# Designing a nanobody against a DUF6950 domain-containing protein

An arginine stood out at this site on a DUF6950 domain-containing protein. It lay just past a largely hydrophobic strand, and the starting nanobody faced it with both an acidic and a basic side chain. All structures here were computed, and every reported effect came from a prediction of the interface rather than from a measurement.

Target sequence: MTQPSELSRAEQLQAFIMAVEGKPVEWGRDDCTAWAADWVTEITGKEVPRLGSYSTLDEAHTIIDEAGGLDVLWSMALAPLSIYETPFEPQLGDVGIVNTSRLGHVGVIFAQDGVALWRSFQGTALIRPRARDIVKVWALPA

Starting nanobody: QVQLVESGGGLVQVGGSLRLSCVVSGSILGLYVVGWYRQAPGKRREMVADIFSDGSADYAGSVKGRFTISRDNAKKTSYLQMNNVKPEDTGVYYCRLTNVFDYWGQGTQVTVSS

Predicted starting complex, target first:
């Protein structure tokens, strides 16, 4: 019987995405940043530091603004875990930040061919961002 | 388990029309992009059109205004309506579904004759 650790990266990501399908987002628990952090933990086994306590989007924006940007926060959280930025095309399972017209910078998990998903109000949302809209990518170990 | 089957290809005269269909069998979980791609002999496979779950679509510049992509989620089918075809539209047309997984059909030949 196949154990969860024997699933392919794609199979693990699909299960991870479907676990939040149809669920209202809980700010501070499974928003786009927390969701991506949970994915990093799922794949690497490493604890990713959280932004602290917040329960609304406005509170999250305040934390992000005071730190100087979402990319600054993610760099601070991921570098001590030896998870580094990459200049190359995103690979399935990599995490990153994309600039969206409606929500600004959002944390995403990349799937095939540059498709990106983020935790939305009722599950996930999917786009294929243009290269200019990809703010930063961190490569997860294979 | 997931299979994509294209149909509707064949011979069409310059300036004519043709409709390609892509039927999905099996279960696909979550959101996905449906795309149509084509490959002429000796050339790289190129994007023709993409359509997202919300119905928004993108087109290659060479087909914009002549081709229309659509999808019927209830029938698990995508269509590529090709109007005013040109000789450069000749090639094998592939249906593609993309999310966490990447699925390709086997292709259907379109040949534009003068």
């Amino acid at each position: 019987m196949t154990q969860p650790s024997e699933l392919s990266r794609a199979e693990q990501l699909q299960a991870f995405i479907m676990a939040v399908e149809g669920k209202p987002v809980e700010w501070g628990r499974d928003d786009c940043t927390a969701w991506a952090a949970d994915w990093v933990t799922e794949i690497t086994g490493k604890e990713v530091p959280r932004l602290g306590s917040y329960s609304t989007l406005d509170e999250a924006h305040t934390i992000i603004d005071e730190a100087g940007g979402l990319d600054v926060l993610w760099s601070m959280a991921l570098a001590p875990l030896s998870i580094y930025e990459t200049p190359f095309e995103p690979q399935l399972g990599d995490v990153g930040i994309v600039n969206t017209s409606r929500l600004g910078h959002v944390g995403v998990i990349f799937a095939q061919d540059g498709v990106a998903l983020w935790r939305s109000f009722q599950g996930t949302a999917l786009i294929r961002p243009r290269a200019r809209d990809i703010v930063k990518v961190w490569a997860l170990p294979a | 388990q997931v299979q994509l089957v294209e149909s509707g290809g064949g011979l069409v005269q310059v300036g004519g029309s043709l409709r390609l269909s892509c039927v999905v069998s099996g279960s696909i979980l979550g959101l996905y992009v449906v795309g149509w791609y084509r490959q002429a002999p000796g050339k790289r496979r190129e994007m023709v059109a993409d359509i997202f779950s919300d119905g928004s679509a993108d087109y290659a510049g060479s087909v914009k205004g002549r081709f229309t992509i659509s999808r019927d989620n209830a029938k698990k089918t995508s269509y590529l309506q090709m109007n005013n075809v040109k000789p450069e539209d000749t090639g094998v047309y592939y249906c593609r579904l993309t999310n966490v997984f990447d699925y390709w059909g086997q292709g259907t030949q379109v040949t534009v004759s003068s």

Residues were numbered sequentially along each chain, with no antibody numbering scheme. That arginine, the target's Arg128, formed a salt bridge with the binder's Asp50 in CDR2 and lay near its Arg96 in CDR3. The binder's CDR1 touched the strand at target Ala125 and Leu126, while CDR3 reached a helix bearing target Ala10, Glu11, Leu13 and Gln14.

Every change below was made in the binder. Each mutant was built from, and compared with, the working design, meaning the best design up to that point.

## 1. Leu29Val and Val100Leu

With Leu29Val and Val100Leu, predicted affinity worsened sharply. Leu29 in CDR1 had rested against target Gln14 and Met18, and Val100 in CDR3 against Ala10, Leu13 and Gln14. The mutant could not be placed reliably on the target. Both changes kept hydrophobic character but reshaped contacts with the same helix, and their effects could not be separated. Neither was kept.

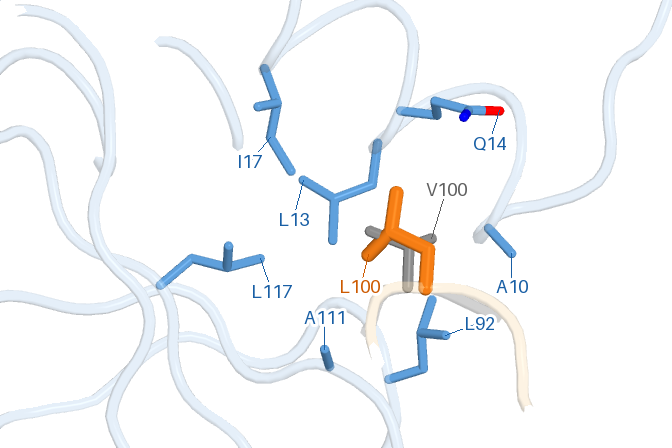
Val100Leu near target Ala10, Leu13 and Gln14, with the old side chain gray, the new one orange and target residues blue. Only one of the repeated predictions is pictured each time, with dashes for its possible hydrogen bonds; the text goes by what most predictions agree on, which may be fewer bonds.

## 2. Asp102Ser

If Asp102Ser were made, binding would probably be badly compromised. Asp102 in CDR3 had leaned against target Gln112, and with serine the binding orientation became uncertain. That modest contact hardly explained so large a loss, though the carboxylate may also have helped shape the loop. Aspartate stayed.

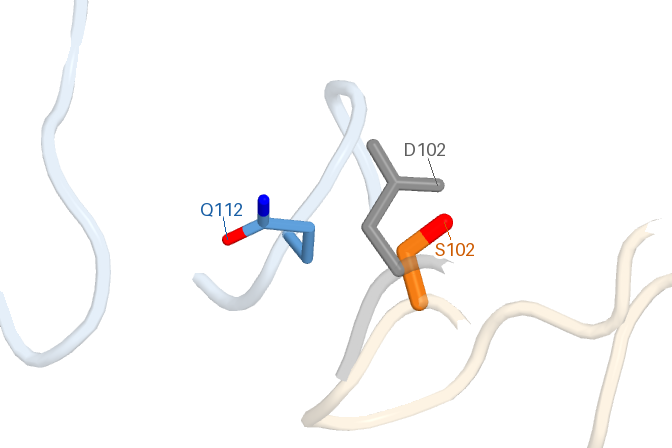
Asp102Ser beside target Gln112.

## 3. Phe101Trp

The model suggested that Phe101Trp enhanced recognition of the target. Phenylalanine in CDR3 had covered target Ala10, Glu11 and Gln14. Tryptophan still covered the first two and hydrogen-bonded to Gln14, plausibly benefiting from a broader ring with a polar NH. Elsewhere, binder Val33 reached target Leu126 as Phe52 left it, and binder Asp58 gained a salt bridge with target Arg130. This mutant became the working design.

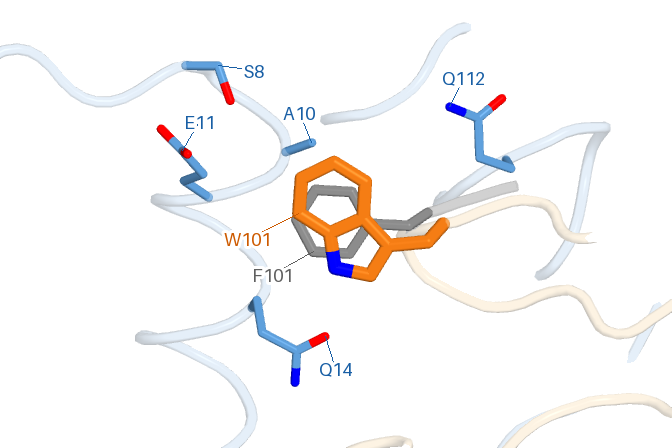
Phe101Trp with target Ala10, Glu11 and Gln14.

## 4. Val33Leu

Should the binder carry Val33Leu, its affinity was expected to fall steeply. Val33 in CDR1 had nestled against target Val115 and Leu126, whereas leucine gave no dependable model of the complex. Since both side chains are hydrophobic, length or branching was the likely difficulty. Valine was retained.

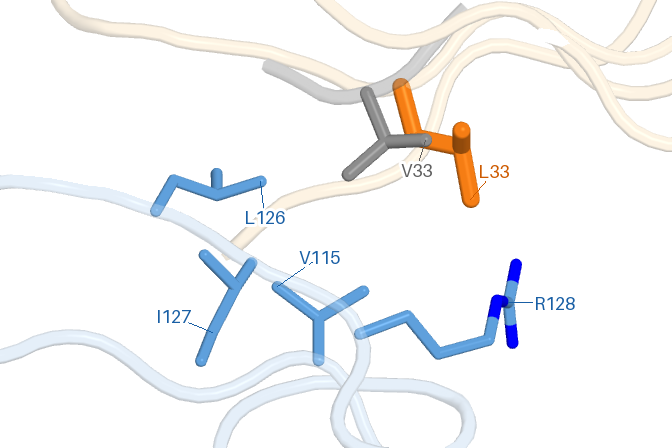
Val33Leu with target Val115, Leu126, Ile127 and Arg128.

## 5. Thr98Ser and Trp101Phe

There was reason to expect that Thr98Ser with Trp101Phe made binding much weaker. Thr98 in CDR3 had touched target Gln112 and Val115, and Trp101 had hydrogen-bonded to Gln14. The mutant found no settled position. It undid the earlier gain at 101 and removed a methyl group at 98, but how much each cost was unresolved. The pair was discarded.

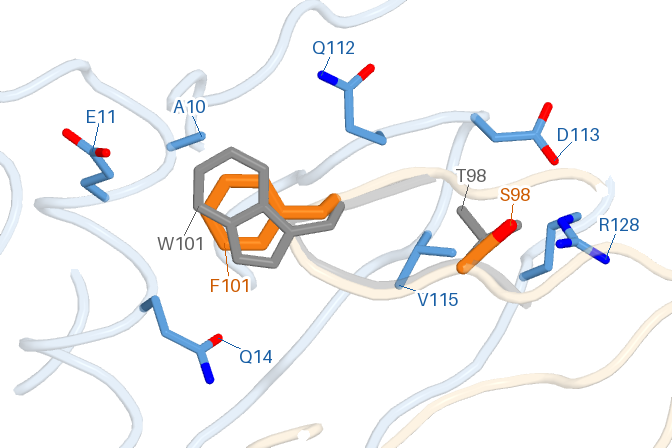
Trp101Phe and Thr98Ser with target Ala10, Glu11, Gln14, Gln112 and Val115.

## 6. Val33Ala

Predicted binding with Val33Ala worsened greatly. Where valine had met target Val115 and Leu126, alanine only grazed Leu126 and Arg128. Together with the leucine result, this suggested a closely fitted space that alanine underfilled and leucine crowded. Valine again stayed.

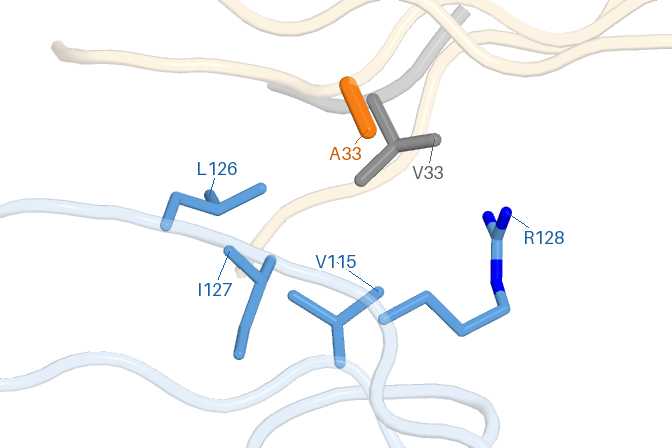
Val33Ala facing target Val115, Leu126 and Arg128.

## 7. Ala57Pro and Trp101Gly

With Ala57Pro and Trp101Gly, computed affinity dropped a long way. Ala57 in CDR2 had made no lasting contact, while Trp101 had lain along the target helix. No trustworthy arrangement emerged. Glycine removed the whole ring and proline could have strained CDR2, so either might have been responsible. Both were dropped.

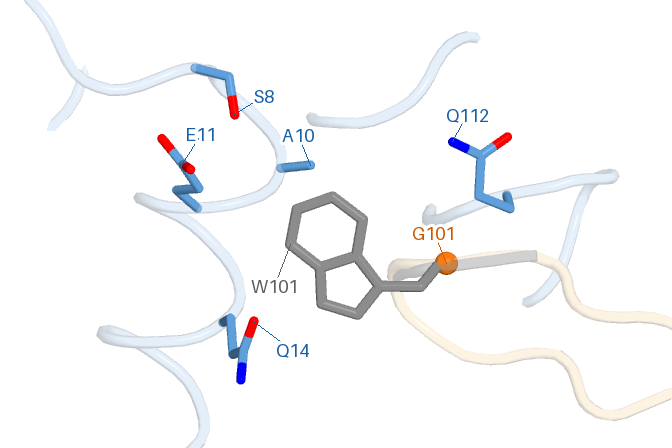
Trp101Gly opposite target Ala10, Glu11 and Gln14.

## 8. Arg96Leu

If Arg96Leu were made, binding would be expected to suffer severely. Arg96 in CDR3 had formed a salt bridge with target Asp113, despite the like charge of target Arg128 nearby. With leucine, the complex was no longer well defined. Losing the salt bridge apparently outweighed any relief from repulsion, and arginine was kept.

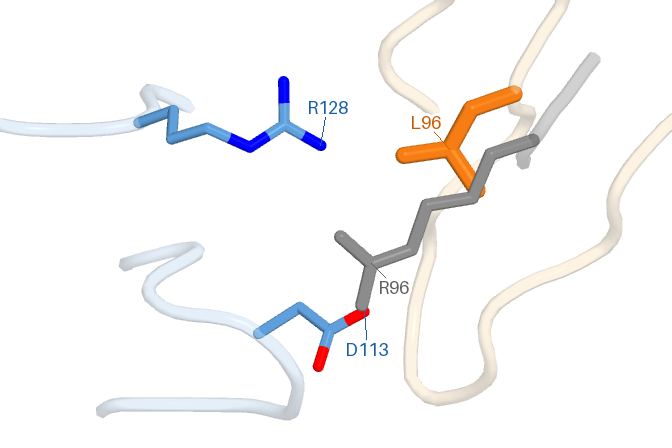
Arg96Leu near target Asp113 and Arg128.

## 9. Ile28Lys

The model indicated that Ile28Lys improved recognition. Neither side chain at this CDR1 position touched the target consistently, so direct contacts did not explain the gain. Elsewhere, binder Ser53 formed hydrogen bonds with the backbone of target Leu126, while binder Leu31 lost touch with that residue. A shift in how the loops sat may have helped. Lys28 joined the working design.

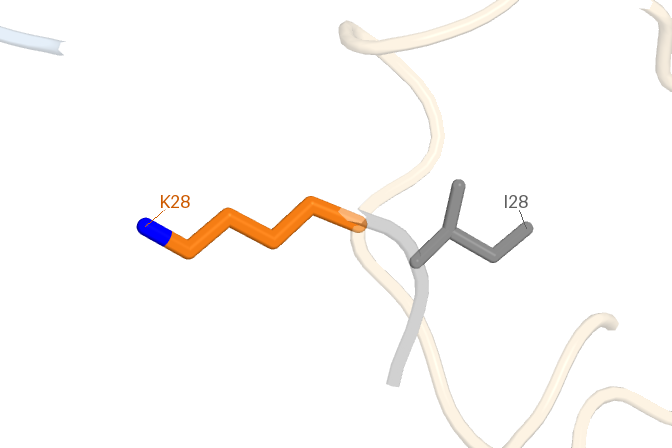
Ile28Lys, with the old binder overlaid on the new pose and no target residue near enough to draw.

## 10. Gly30Arg and Thr98Asn

Should the binder carry Gly30Arg and Thr98Asn, its affinity was predicted to rise. Gly30 in CDR1 had offered no regular contact, but arginine formed a salt bridge with target Glu21 and a hydrogen bond to the backbone of Thr124. Asn98 kept threonine's hydrogen bond to target Arg128 and exchanged packing against Gln112 and Val115 for a hydrogen bond to Gln112.

Binder Lys28 now also paired with Glu21, and Ser53 touched target Ala125. Arg96 fitted less snugly against target Asp113 but kept its salt bridge. The added polar pairings plausibly explained the gain, although neither change could be credited alone. Both were carried forward.

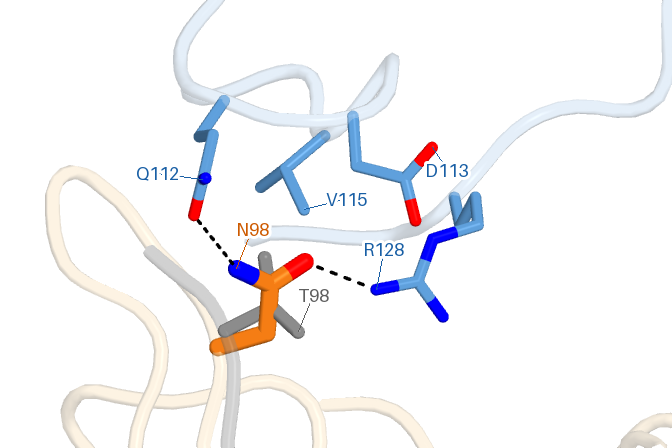
Thr98Asn among target Gln112, Asp113, Val115 and Arg128.

## 11. Val100Trp

There was reason to expect that Val100Trp made binding neither stronger nor weaker. Tryptophan kept valine's contacts with target Ala10, Leu13 and Gln14, reached Ile17 and Leu117, and hydrogen-bonded to Gln14. Binder Trp101 regained a hydrogen bond to Gln14 that had lapsed along the way, but binder Lys64 approached the like charge of target Arg130. The site evidently had room for a large ring, with no net benefit. Valine remained.

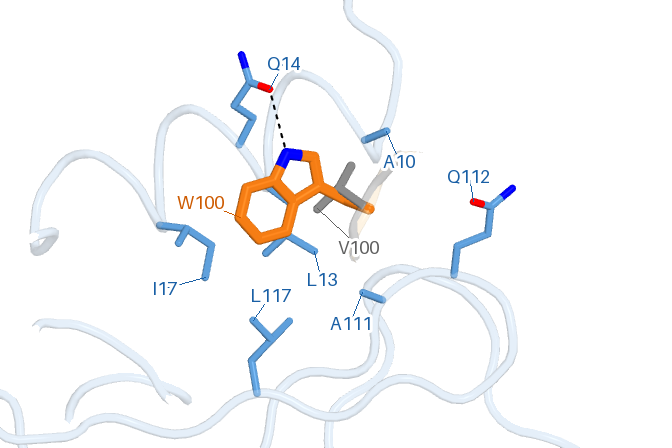
Val100Trp with target Ala10, Leu13, Gln14, Ile17 and Leu117.

## 12. Val33Thr and Ser53Gly

Modelled binding with Val33Thr and Ser53Gly deteriorated sharply. Val33 had by then been touching target Val115, Leu126 and Ile127, and Ser53 in CDR2 had hydrogen-bonded to the Leu126 backbone. The mutant's placement was unreliable. Threonine brought a hydroxyl to a hydrophobic patch, while glycine removed one from a polar contact. Either could have hurt, and neither was adopted.

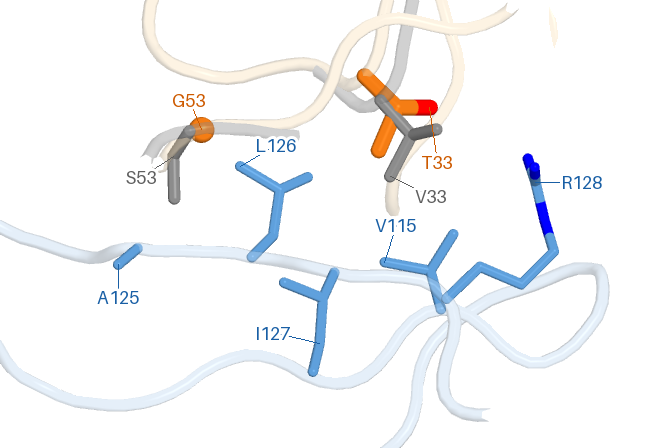
Val33Thr and Ser53Gly along target Val115, Ala125, Leu126 and Ile127.

## 13. Asn98Gly

With Asn98Gly, predicted affinity worsened. Asparagine had hydrogen-bonded to target Gln112 and Arg128, whereas glycine merely brushed Val115 and Arg128. Binder Asp102 also lost contact with Gln112. The position seemed to need a side chain able to reach these polar partners, and asparagine stayed.

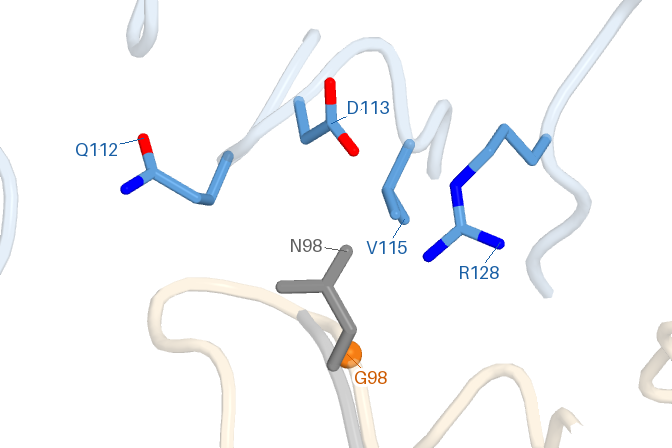
Asn98Gly near target Gln112, Val115 and Arg128.

## 14. Ser53Ile

If Ser53Ile were made, binding would probably be greatly impaired. Isoleucine lay against target Ala125 and Leu126, but serine's hydrogen bonds to the Leu126 backbone disappeared, including the one between main chains. Although the target's side chains here were hydrophobic, its exposed backbone apparently called for a small polar partner. Serine was retained.

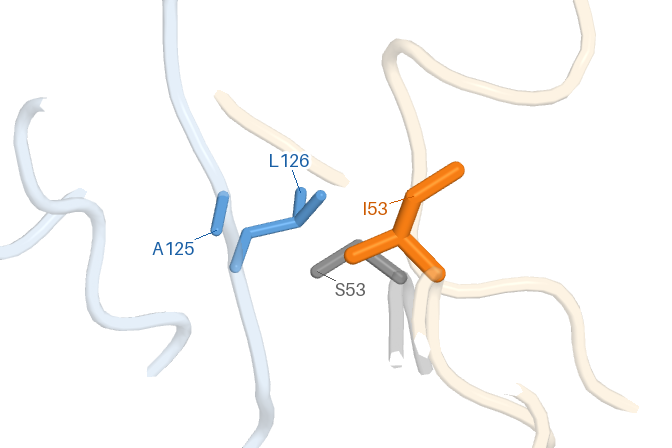
Ser53Ile beside target Ala125 and Leu126.

## 15. Arg96Gln

The model suggested that Arg96Gln hindered recognition. Glutamine lost the salt bridge and only skimmed target Asp113 and Arg128. Binder Asn98 switched a hydrogen bond from Arg128 to Asp113, and binder Asp102 came close to the like charge of Asp113. As with leucine, removing the positive charge seemed costly, so arginine remained.

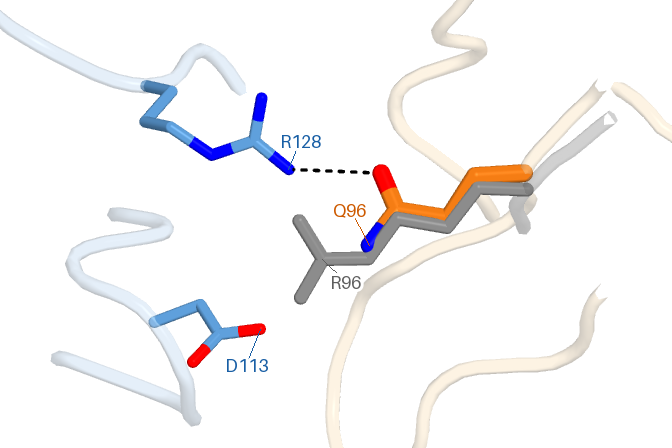
Arg96Gln with target Asp113 and Arg128.

## 16. Arg30Leu and Val33Leu

Should the binder carry Arg30Leu and Val33Leu, its affinity was expected to plunge. Arg30 had engaged target Glu21 and Thr124, and Val33 the hydrophobic patch around Leu126. The mutant could not be positioned with any certainty. Val33Leu had been very damaging alone in an earlier design, so little could be learned about position 30. Both changes were set aside.

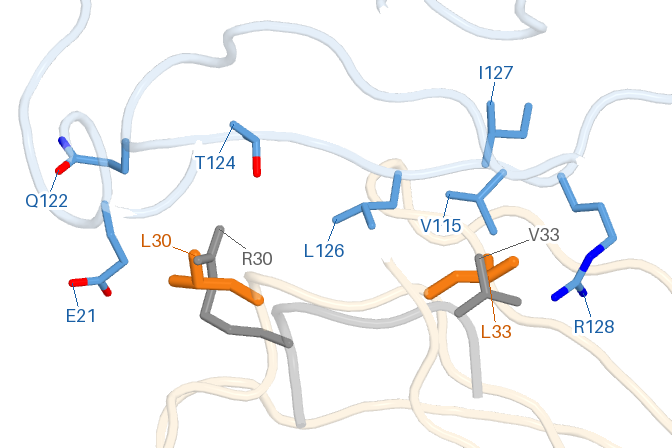
Val33Leu and Arg30Leu with target Glu21, Val115, Thr124 and Leu126.

## 17. Tyr32Asp and Asn99Arg

There was reason to expect far weaker binding from Tyr32Asp with Asn99Arg. Tyr32 in CDR1 had only lightly touched target Leu126, and Asn99 in CDR3 had shared a main-chain hydrogen bond with target Gln112. No clear binding mode remained. Neither side chain had made a prominent contact, so disturbed loop shape or crowding was a possible cause. The pair was rejected.

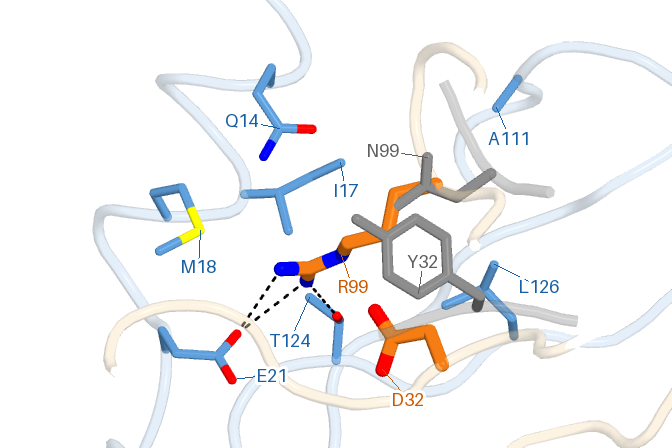
Asn99Arg and Tyr32Asp near target Gln14, Ile17, Met18 and Leu126.

## 18. Arg30Leu and Gly55Asp

Predicted binding with Arg30Leu and Gly55Asp worsened greatly. Leu30 lost arginine's links to target Glu21 and Thr124, while position 55 in CDR2 had no persistent contact before or after. Binder Asn98 also lost its hydrogen bond to target Gln112, and Asp102 its contact there. Losing arginine offered one explanation, but replacing a flexible glycine may have contributed. Neither change was kept.

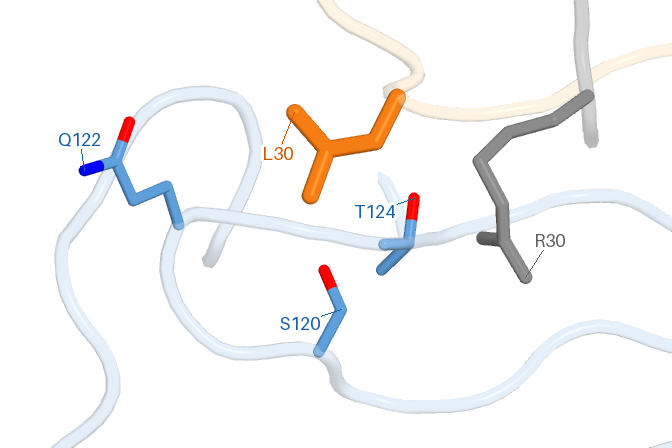
Arg30Leu near target Ser120, Gln122 and Thr124, with the old binder overlaid on the new pose.

## The final design

The best design was mutant 10, which differed from the start by Ile28Lys, Gly30Arg, Thr98Asn and Phe101Trp. It was predicted to bind far better than the starting nanobody, and its interface was modelled with confidence.

Final nanobody: QVQLVESGGGLVQVGGSLRLSCVVSGSKLRLYVVGWYRQAPGKRREMVADIFSDGSADYAGSVKGRFTISRDNAKKTSYLQMNNVKPEDTGVYYCRLNNVWDYWGQGTQVTVSS

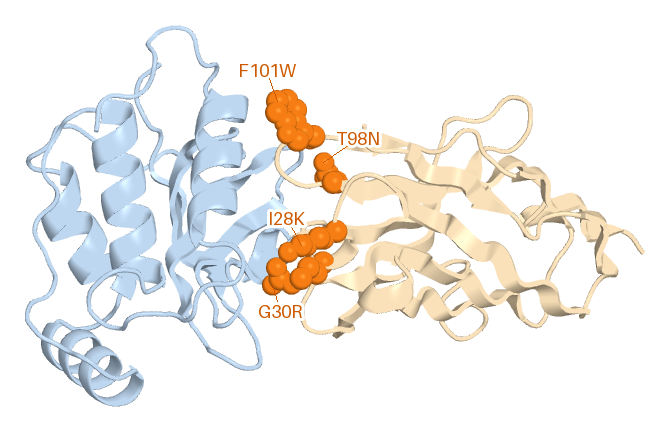
The final complex, with the target pale blue, the binder pale orange and side chains that differ from the start shown as orange spheres.

## What the target wanted from a binder

Along the target's strands, the predictions favored a close fit. Valine at binder position 33 suited target Val115, Leu126 and Ile127, and serine at 53 suited the Leu126 backbone. Against the helix, they favored tryptophan at 101, while position 100 accepted valine or tryptophan about equally.

Around these contacts, they favored complementary charges. Binder Arg96 paired with target Asp113, and Lys28 and Arg30 with Glu21. Binder Asp50 and Asp58 paired with target Arg128 and Arg130, although neither aspartate was varied. Near target Gln112, the preferred design had a hydrogen-bonding asparagine at 98, a main-chain bond from 99 and aspartate at 102.

The predictions argued against resizing Val33, neutralizing Arg96, putting a bulky hydrophobic residue at 53, or trimming Asn98 to glycine or Asp102 to serine.